# Side-chain replacements in a minibinder against RlpA

This site posed a mixed chemical problem: a binder had to cover aromatic and aliphatic side chains on the target's helices while also accommodating exposed backbone and charges of both signs around its strands. The target was the probable endolytic peptidoglycan transglycosylase RlpA from Cytophagales, and the binder was a 63-residue helical protein. All structures and outcomes were model predictions, and none was tested experimentally.

Target sequence: MSYSAFFAGLTALLALSSPSGSESAPDDSFVGEASYYSARFEGKKTAFGEIFCNKHFTAAHRTFAYNTLLEVINLKNGKSVVVRVNDRGPWTKRRMIDISQAAARKLGLMSAGTGSVKVRVVGEDGTLFEKEKNALSAVFHAGMN

Starting binder: ESDEEKVMKKLSKLEPTELLTLARELEEMIGGKLKSLPPKERKKVMRAMFNYAKEFIKELEEQ

This is the structural model for those sequences.
């Protein structure tokens, strides 16, 4: 398989990973402090009844619905990660969001322990908004001609 | 089975969060438009993107 065919396949996977996207929410973003879960939470039940796993890209938030998808952007380094809300908290006003350790590694947050982030809603009910899928597909598709 | 086919199979099993995270990271690597590069440079960038995707999967498996 050529690299062009590989990246065409990646574009198709993005389209199929959320086969029925919702109409997008308003383009709101939220700024606040993030931290990450300690290893002691591994295997414990989240507020929504899931078994917590630090290897998955997940987050705790006080008010976003279960299975909301969030893009989290580290404001110091510009790195981002997409996480799924599967837990409630953190219950202090200082922190807006806690993320899994896998997500924190992608975000470059592990050494600092906490950091200022911007959070943007990119999906609901475990599925990406259609505009998010279309924007990425257009970039990869146009670049492969 | 080629390396590309093996990697594509693994990508097809990723969660939406993982797949979109990878897609955002690859978009950042492009930095500009692939079409604006000479064919040889375009192929080098695409190879680098493929190797990045391979490492991304490896990191997920090793966690």
């Amino acid at each position: 398989m050529s690299y062009s065919a590989f990246f065409a396949g990646l574009t198709a996977l993005l389209a199929l990973s959320s086969p029925s996207g919702s109409e997008s929410a308003p383009d709101d973003s939220f700024v606040g402090e993030a931290s990450y879960y300690s290893a002691r939470f591994e295997g414990k039940k989240t507020a929504f009844g899931e078994i917590f796993c630090n290897k998955h890209f997940t987050a705790a938030h006080r008010t976003f619905a279960y299975n909301t998808l969030l893009e989290v952007i580290n404001l110091k380094n510009g790195k981002s990660v997409v996480v799924r809300v599967n837990d409630r908290g953190p219950w202090t006003k200082r922190r807006m969001i806690d993320i899994s350790q896998a997500a924190a590694r992608k975000l470059g947050l592990m050494s600092a322990g906490t950091g200022s982030v911007k959070v943007r809603v990119v999906g609901e009910d475990g599925t990406l908004f259609e505009k998010e899928k279309n924007a990425l597909s257009a970039v990869f598709h146009a670049g492969m001609n | 089975e080629s390396d590309e086919e093996k990697v594509m199979k693994k990508l097809s099993k990723l969660e939406p969060t993982e797949l979109l995270t990878l897609a955002r990271e690859l978009e950042e690597m492009i930095g500009g438009k692939l079409k604006s590069l000479p064919p040889k440079e375009r192929k080098k960038v695409m190879r680098a993107m493929f190797n990045y995707a391979k490492e991304f999967i490896k990191e997920l498996e090793e966690q």

Each trial was made from, and compared with, the working design, meaning the best binder up to that point. Replacements always refer to the binder.

## The central helix and its neighbors

When trial 1 introduced glutamate 4 to leucine and threonine 21 to glutamate, predicted affinity fell. Leu4, in the first helix, packed on target Phe6 instead of Met1 and Tyr3. Glu21, in the central helix, still touched target Phe57 and Val81 but lost threonine's hydrogen bond to the Val82 backbone. That loss was a plausible cause, although neither replacement was tested alone.

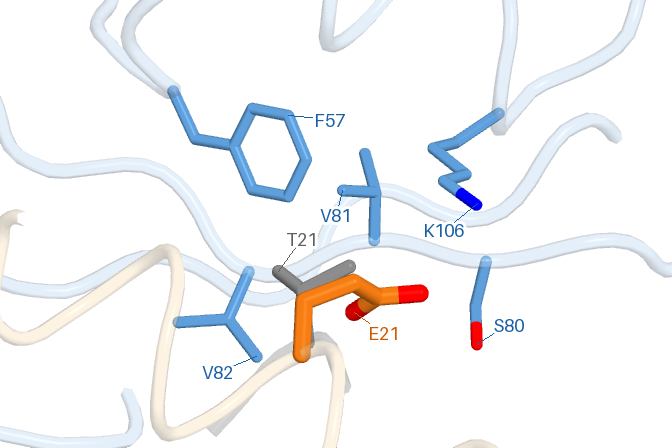
Threonine 21 to glutamate near target Phe57, Val81 and Val82, with the old side chain gray, the new one orange and target residues blue. In every panel, a dashed line is a polar contact in that particular model; the description keeps to bonds found in a majority of the models.

In trial 2, glutamate 5 to tyrosine, serine 12 to alanine and alanine 23 to isoleucine left predicted affinity about the same. Tyr5 only grazed target Met1, and Ala12 kept the contact with Leu13. Ile23 added target Leu10 to its hydrophobic neighbors Leu14, Leu136 and Phe140, but binder Leu19 lost its contact with target Leu14. The set was not kept.

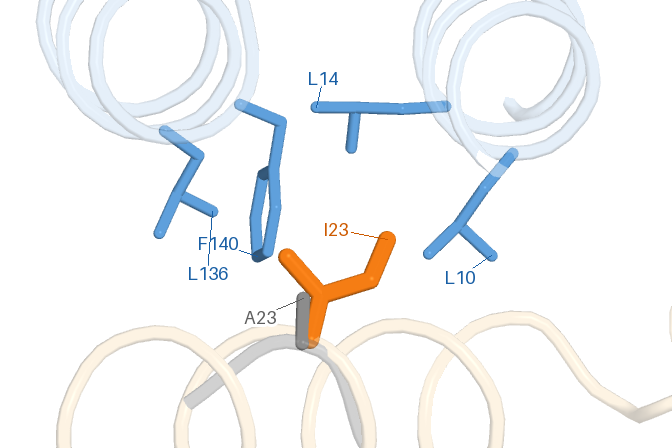
Alanine 23 to isoleucine among target Leu10, Leu14, Leu136 and Phe140.

Trial 3 combined threonine 17 to glutamate, arginine 24 to methionine and glutamate 25 to glutamine, which together were predicted to enhance affinity. Glu17 formed a salt bridge with target Arg84. Arg24 had paired with target Glu71 but lay near the like-charged Arg120, whereas neutral Met24 packed against Glu71, Val82, Val122 and Leu136. Gln25 traded a salt bridge with target Lys106 for a hydrogen bond to the Ser80 backbone. All three entered the working design, with their separate contributions unresolved.

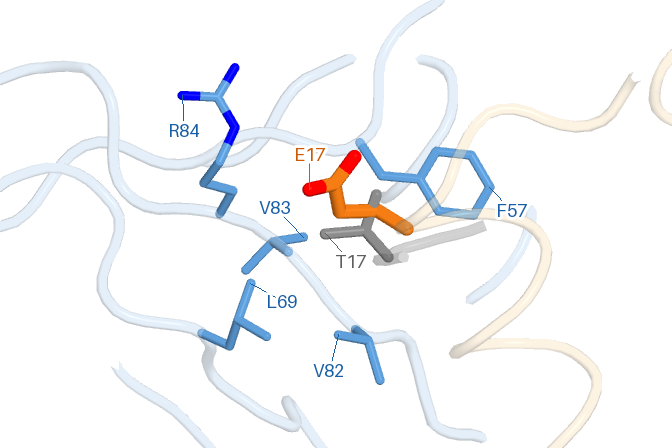
Threonine 17 to glutamate beside target Phe57, Val83 and Arg84.

The variant in trial 4, with methionine 24 to alanine and leucine 26 to phenylalanine, was predicted to bind more weakly. Ala24 was too short to maintain methionine's packing, while Phe26 retained target Phe140 and added Phe7. The space left at position 24 may have outweighed the added aromatic contact.

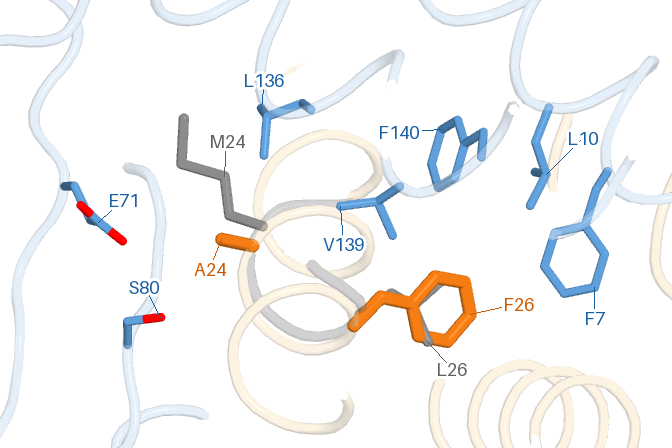
Methionine 24 to alanine and leucine 26 to phenylalanine near target Phe7, Glu71, Leu136 and Phe140.

## The first helix against the target's amino terminus

For trial 5, leucine 11 to tryptophan, the predicted outcome was a loss of affinity. Leucine had packed on target Phe6, and tryptophan also reached Leu10 and Leu13. However, binder Val7 and Met8 lost their contacts with Phe6, suggesting that the bulky ring disturbed the packing around it.

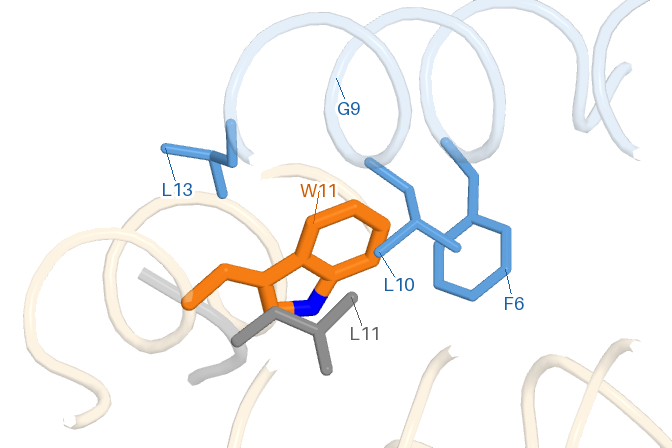
Leucine 11 to tryptophan against target Phe6, Leu10 and Leu13.

With leucine 11 to methionine and leucine 19 to isoleucine in trial 6, predicted affinity held. Met11 reached the same target residues as tryptophan without displacing its neighbors, perhaps because it was slimmer and more flexible. Ile19 preserved the contact with target Leu13. Neither was carried forward.

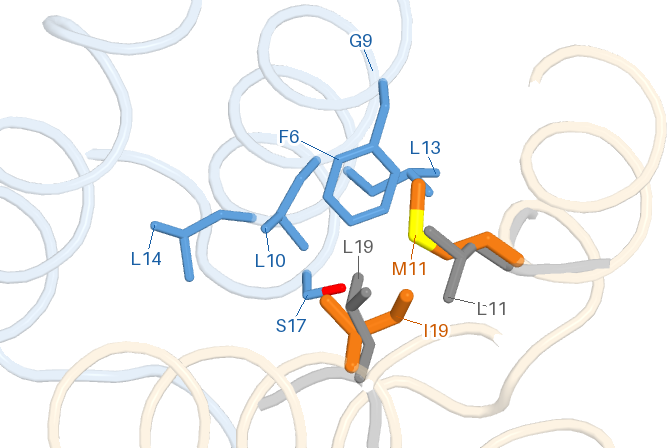
Leucine 11 to methionine and leucine 19 to isoleucine near target Phe6, Leu10 and Leu13.

## The strand edge and the aromatic patch

In trial 7, glutamate 28 to lysine improved predicted affinity. Glu28, on the central helix, had sat close to target Glu71. Lysine formed a salt bridge with that residue and a hydrogen bond to Ser80. Turning repulsion into attraction probably explained the gain, and Lys28 joined the working design.

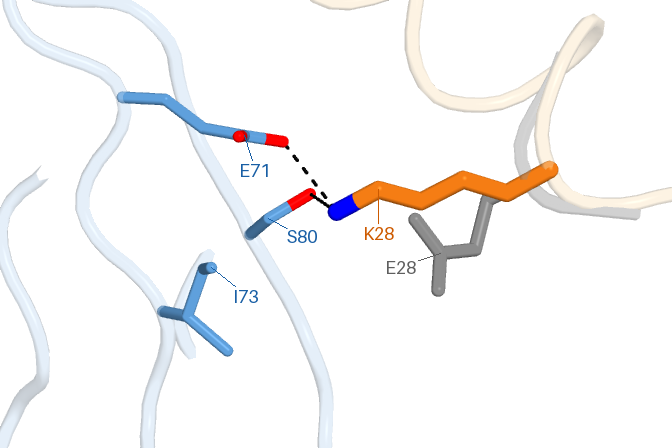
Glutamate 28 to lysine beside target Glu71 and Ser80.

Phenylalanine 50 to lysine, in trial 8, was strongly affinity-reducing in the model. Phe50, in the third helix, had packed on target Tyr3 and Phe6, whereas lysine made no stable contact. Binder Val7 and Leu11 also lost Phe6, so the ring appeared to support a larger hydrophobic cluster that a charged chain could not sustain.

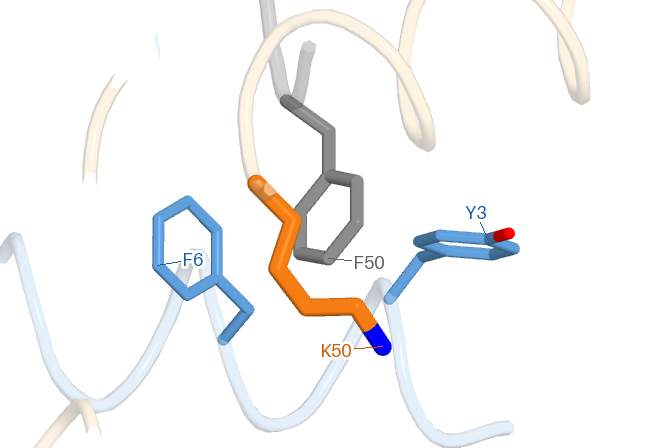
Phenylalanine 50 to lysine beside target Tyr3 and Phe6.

## Contacts with the target's terminal helices

The variant in trial 9, lysine 35 to glutamate, was expected to bind about as well as the working design. This loop residue went from packing on target Ala142 to merely brushing it, and binder Arg42 lost its hydrogen bond to the Ala142 backbone. These peripheral contacts seemed to matter little, and Lys35 stayed.

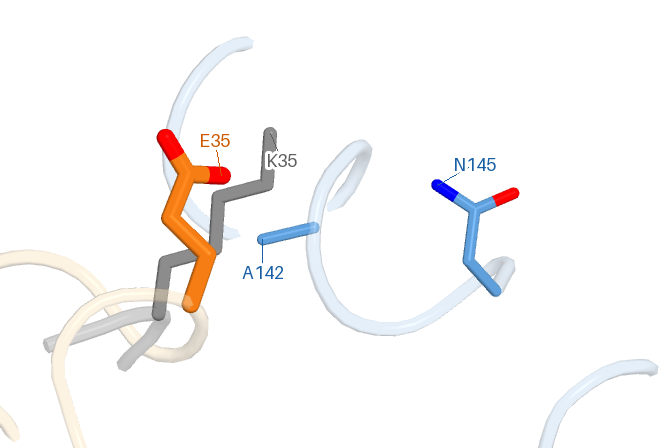
Lysine 35 to glutamate near target Ala142 and Asn145.

Trial 10 combined glutamate 27 to leucine, phenylalanine 50 to tyrosine and phenylalanine 56 to lysine, and the predicted outcome was a large loss of affinity. The original residues had packed on target Leu136 and Val139, Tyr3 and Phe6, and Lys106, respectively. The variant could not be placed reliably on the target, so its contacts were unknown. A hydroxyl in the aromatic cluster or a positive charge near Lys106 could have contributed.

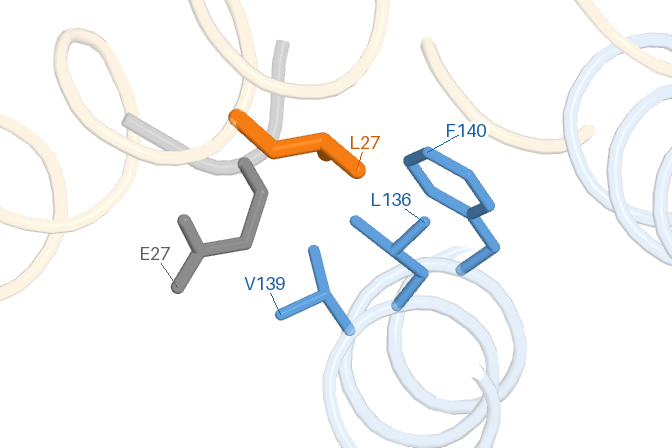
Glutamate 27 to leucine near target Leu136, Val139 and Phe140, with the variant laid onto the earlier design's pose.

## The surface around target Arg84

When trial 11 introduced serine 12 to methionine and glutamate 17 to threonine, predicted affinity was largely unchanged. Met12 packed more fully on target Leu13, while Thr17 touched Phe57, Val83 and Arg84 without a salt bridge. Either the bridge was dispensable or methionine compensated for it. The pair was not adopted.

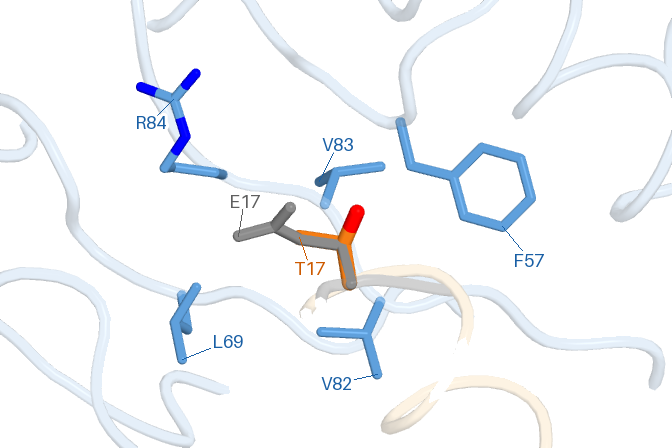
Glutamate 17 to threonine beside target Phe57, Val83 and Arg84.

In trial 12, glutamate 17 to arginine diminished predicted affinity. Arginine packed on target Phe57, Val82, Val83 and Arg84, but replaced the salt bridge with adjacent positive charges. Since neutral threonine had been tolerated, repulsion seemed a likelier cause than loss of the bridge alone.

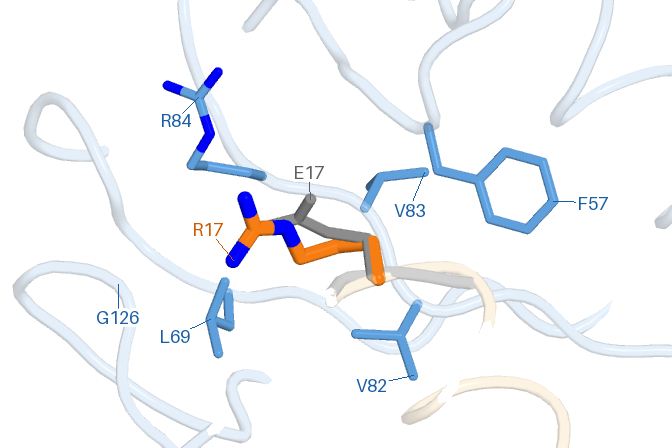
Glutamate 17 to arginine near target Phe57, Val82 and Arg84.

## The binder's loops and adjoining helices

Trial 13 paired leucine 14 to methionine with isoleucine 30 to threonine and was predicted to enhance affinity. Loop position 14 had no persistent target contact before or after, and Thr30 packed on target Val139 as isoleucine had. Elsewhere, binder Leu26 gained a contact with target Leu10, and Gln25 a hydrogen bond to Ser80. The replaced residues' own contacts did not explain the gain. Both entered the working design.

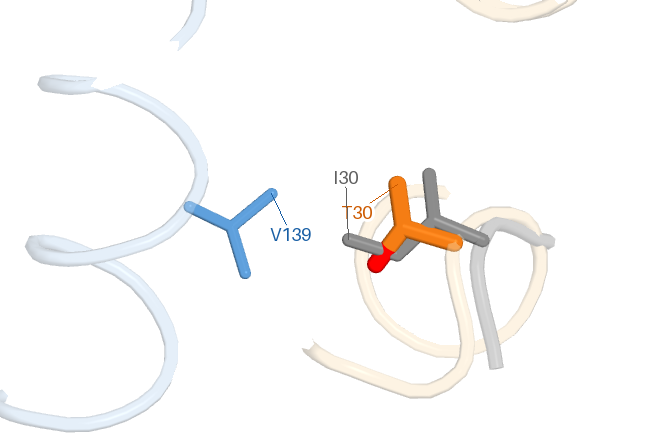
Isoleucine 30 to threonine against target Val139.

The variant in trial 14, with glutamate 15 to aspartate, leucine 34 to proline and alanine 53 to leucine, was predicted to bind much more weakly. The shorter Asp15 scarcely reached target His56, on which glutamate had packed. Pro34 added target Val139 to Ala142, and Leu53 remained on Phe6. Hydrogen bonds from binder Glu4 and Arg42 to the target backbone disappeared. Proline may have constrained the loop, or leucine crowded the aromatic cluster, but no cause was isolated.

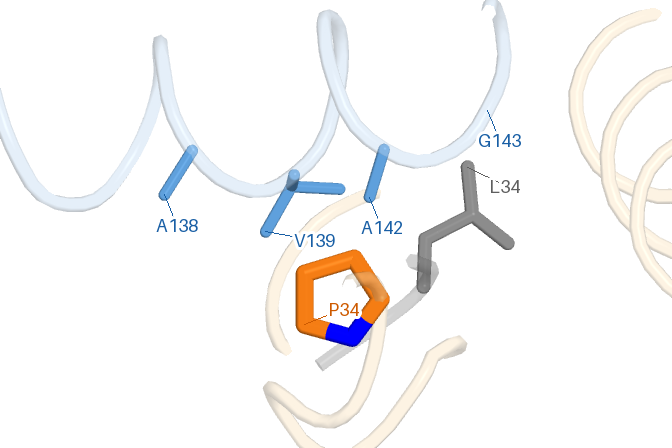
Leucine 34 to proline near target Val139 and Ala142.

For trial 15, leucine 11 to serine, the prediction was a loss of affinity. Serine gave up the packing on target Phe6 and only grazed Leu13. Together with the tryptophan and methionine variants, this suggested that the position needed a hydrophobic side chain of moderate size.

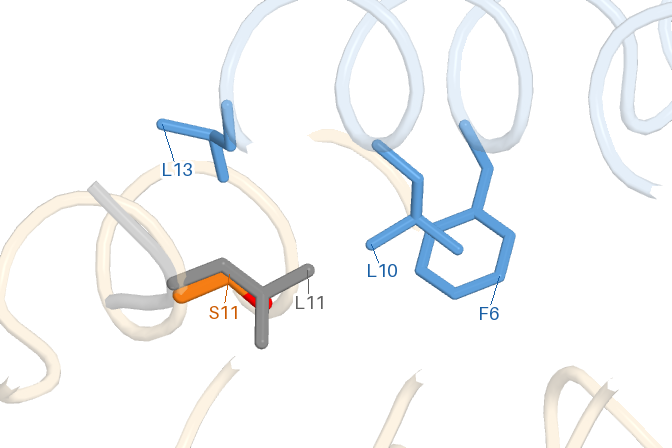
Leucine 11 to serine near target Phe6, Leu10 and Leu13.

When trial 16 introduced leucine 11 to glutamate, leucine 20 to lysine and tyrosine 52 to leucine, predicted affinity fell sharply. Leu11 had packed on target Phe6 and Leu20 on Val82 and Leu128, while Tyr52 had only brushed Lys106. No dependable binding arrangement emerged. Placing charges on both hydrophobic surfaces was a plausible, but unproven, cause.

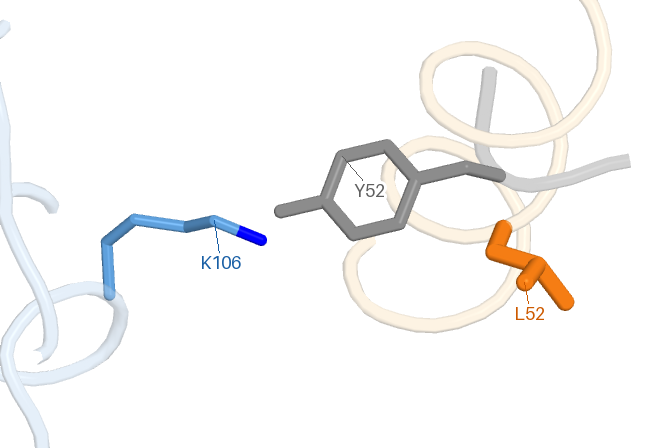
Tyrosine 52 to leucine near target Lys106, with the variant laid onto the earlier design's pose.

## The resulting interface

The best design came from trial 13 and differed from the start by Met14, Glu17, Met24, Gln25, Lys28 and Thr30. It was predicted to bind far better than the starting binder, through a confidently modelled interface.

Final binder: ESDEEKVMKKLSKMEPEELLTLAMQLEKMTGGKLKSLPPKERKKVMRAMFNYAKEFIKELEEQ

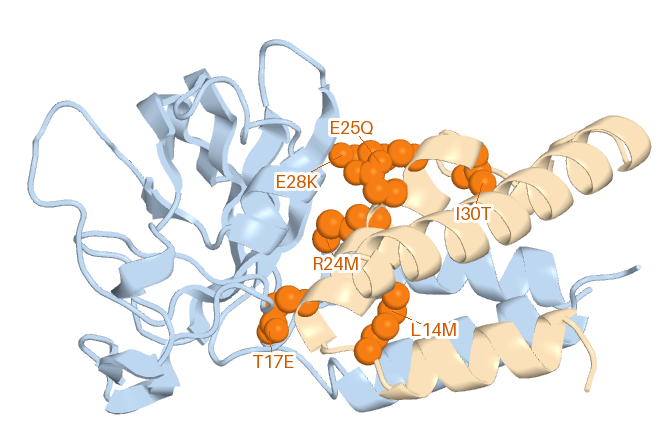
The final complex, with the target pale blue, the binder pale orange and side chains that differ from the start as orange spheres.

The predictions favored a hydrophobic cluster around target Tyr3 and Phe6, with phenylalanine at binder position 50 and leucine or methionine at 11. Along the target's strands, they favored lysine at 28 opposite Glu71 and an acidic or neutral residue at 17 opposite Arg84. Evidence from combined replacements also supported Thr21 for its backbone hydrogen bond, leucine at 20 and a long nonpolar chain at 24.

They disfavored like charges opposite target Glu71 or Arg84, charged residues within the hydrophobic patches, and either a bulky ring or a small polar residue at position 11. Additional contacts were not reliably beneficial, particularly when they came at the expense of neighboring packing.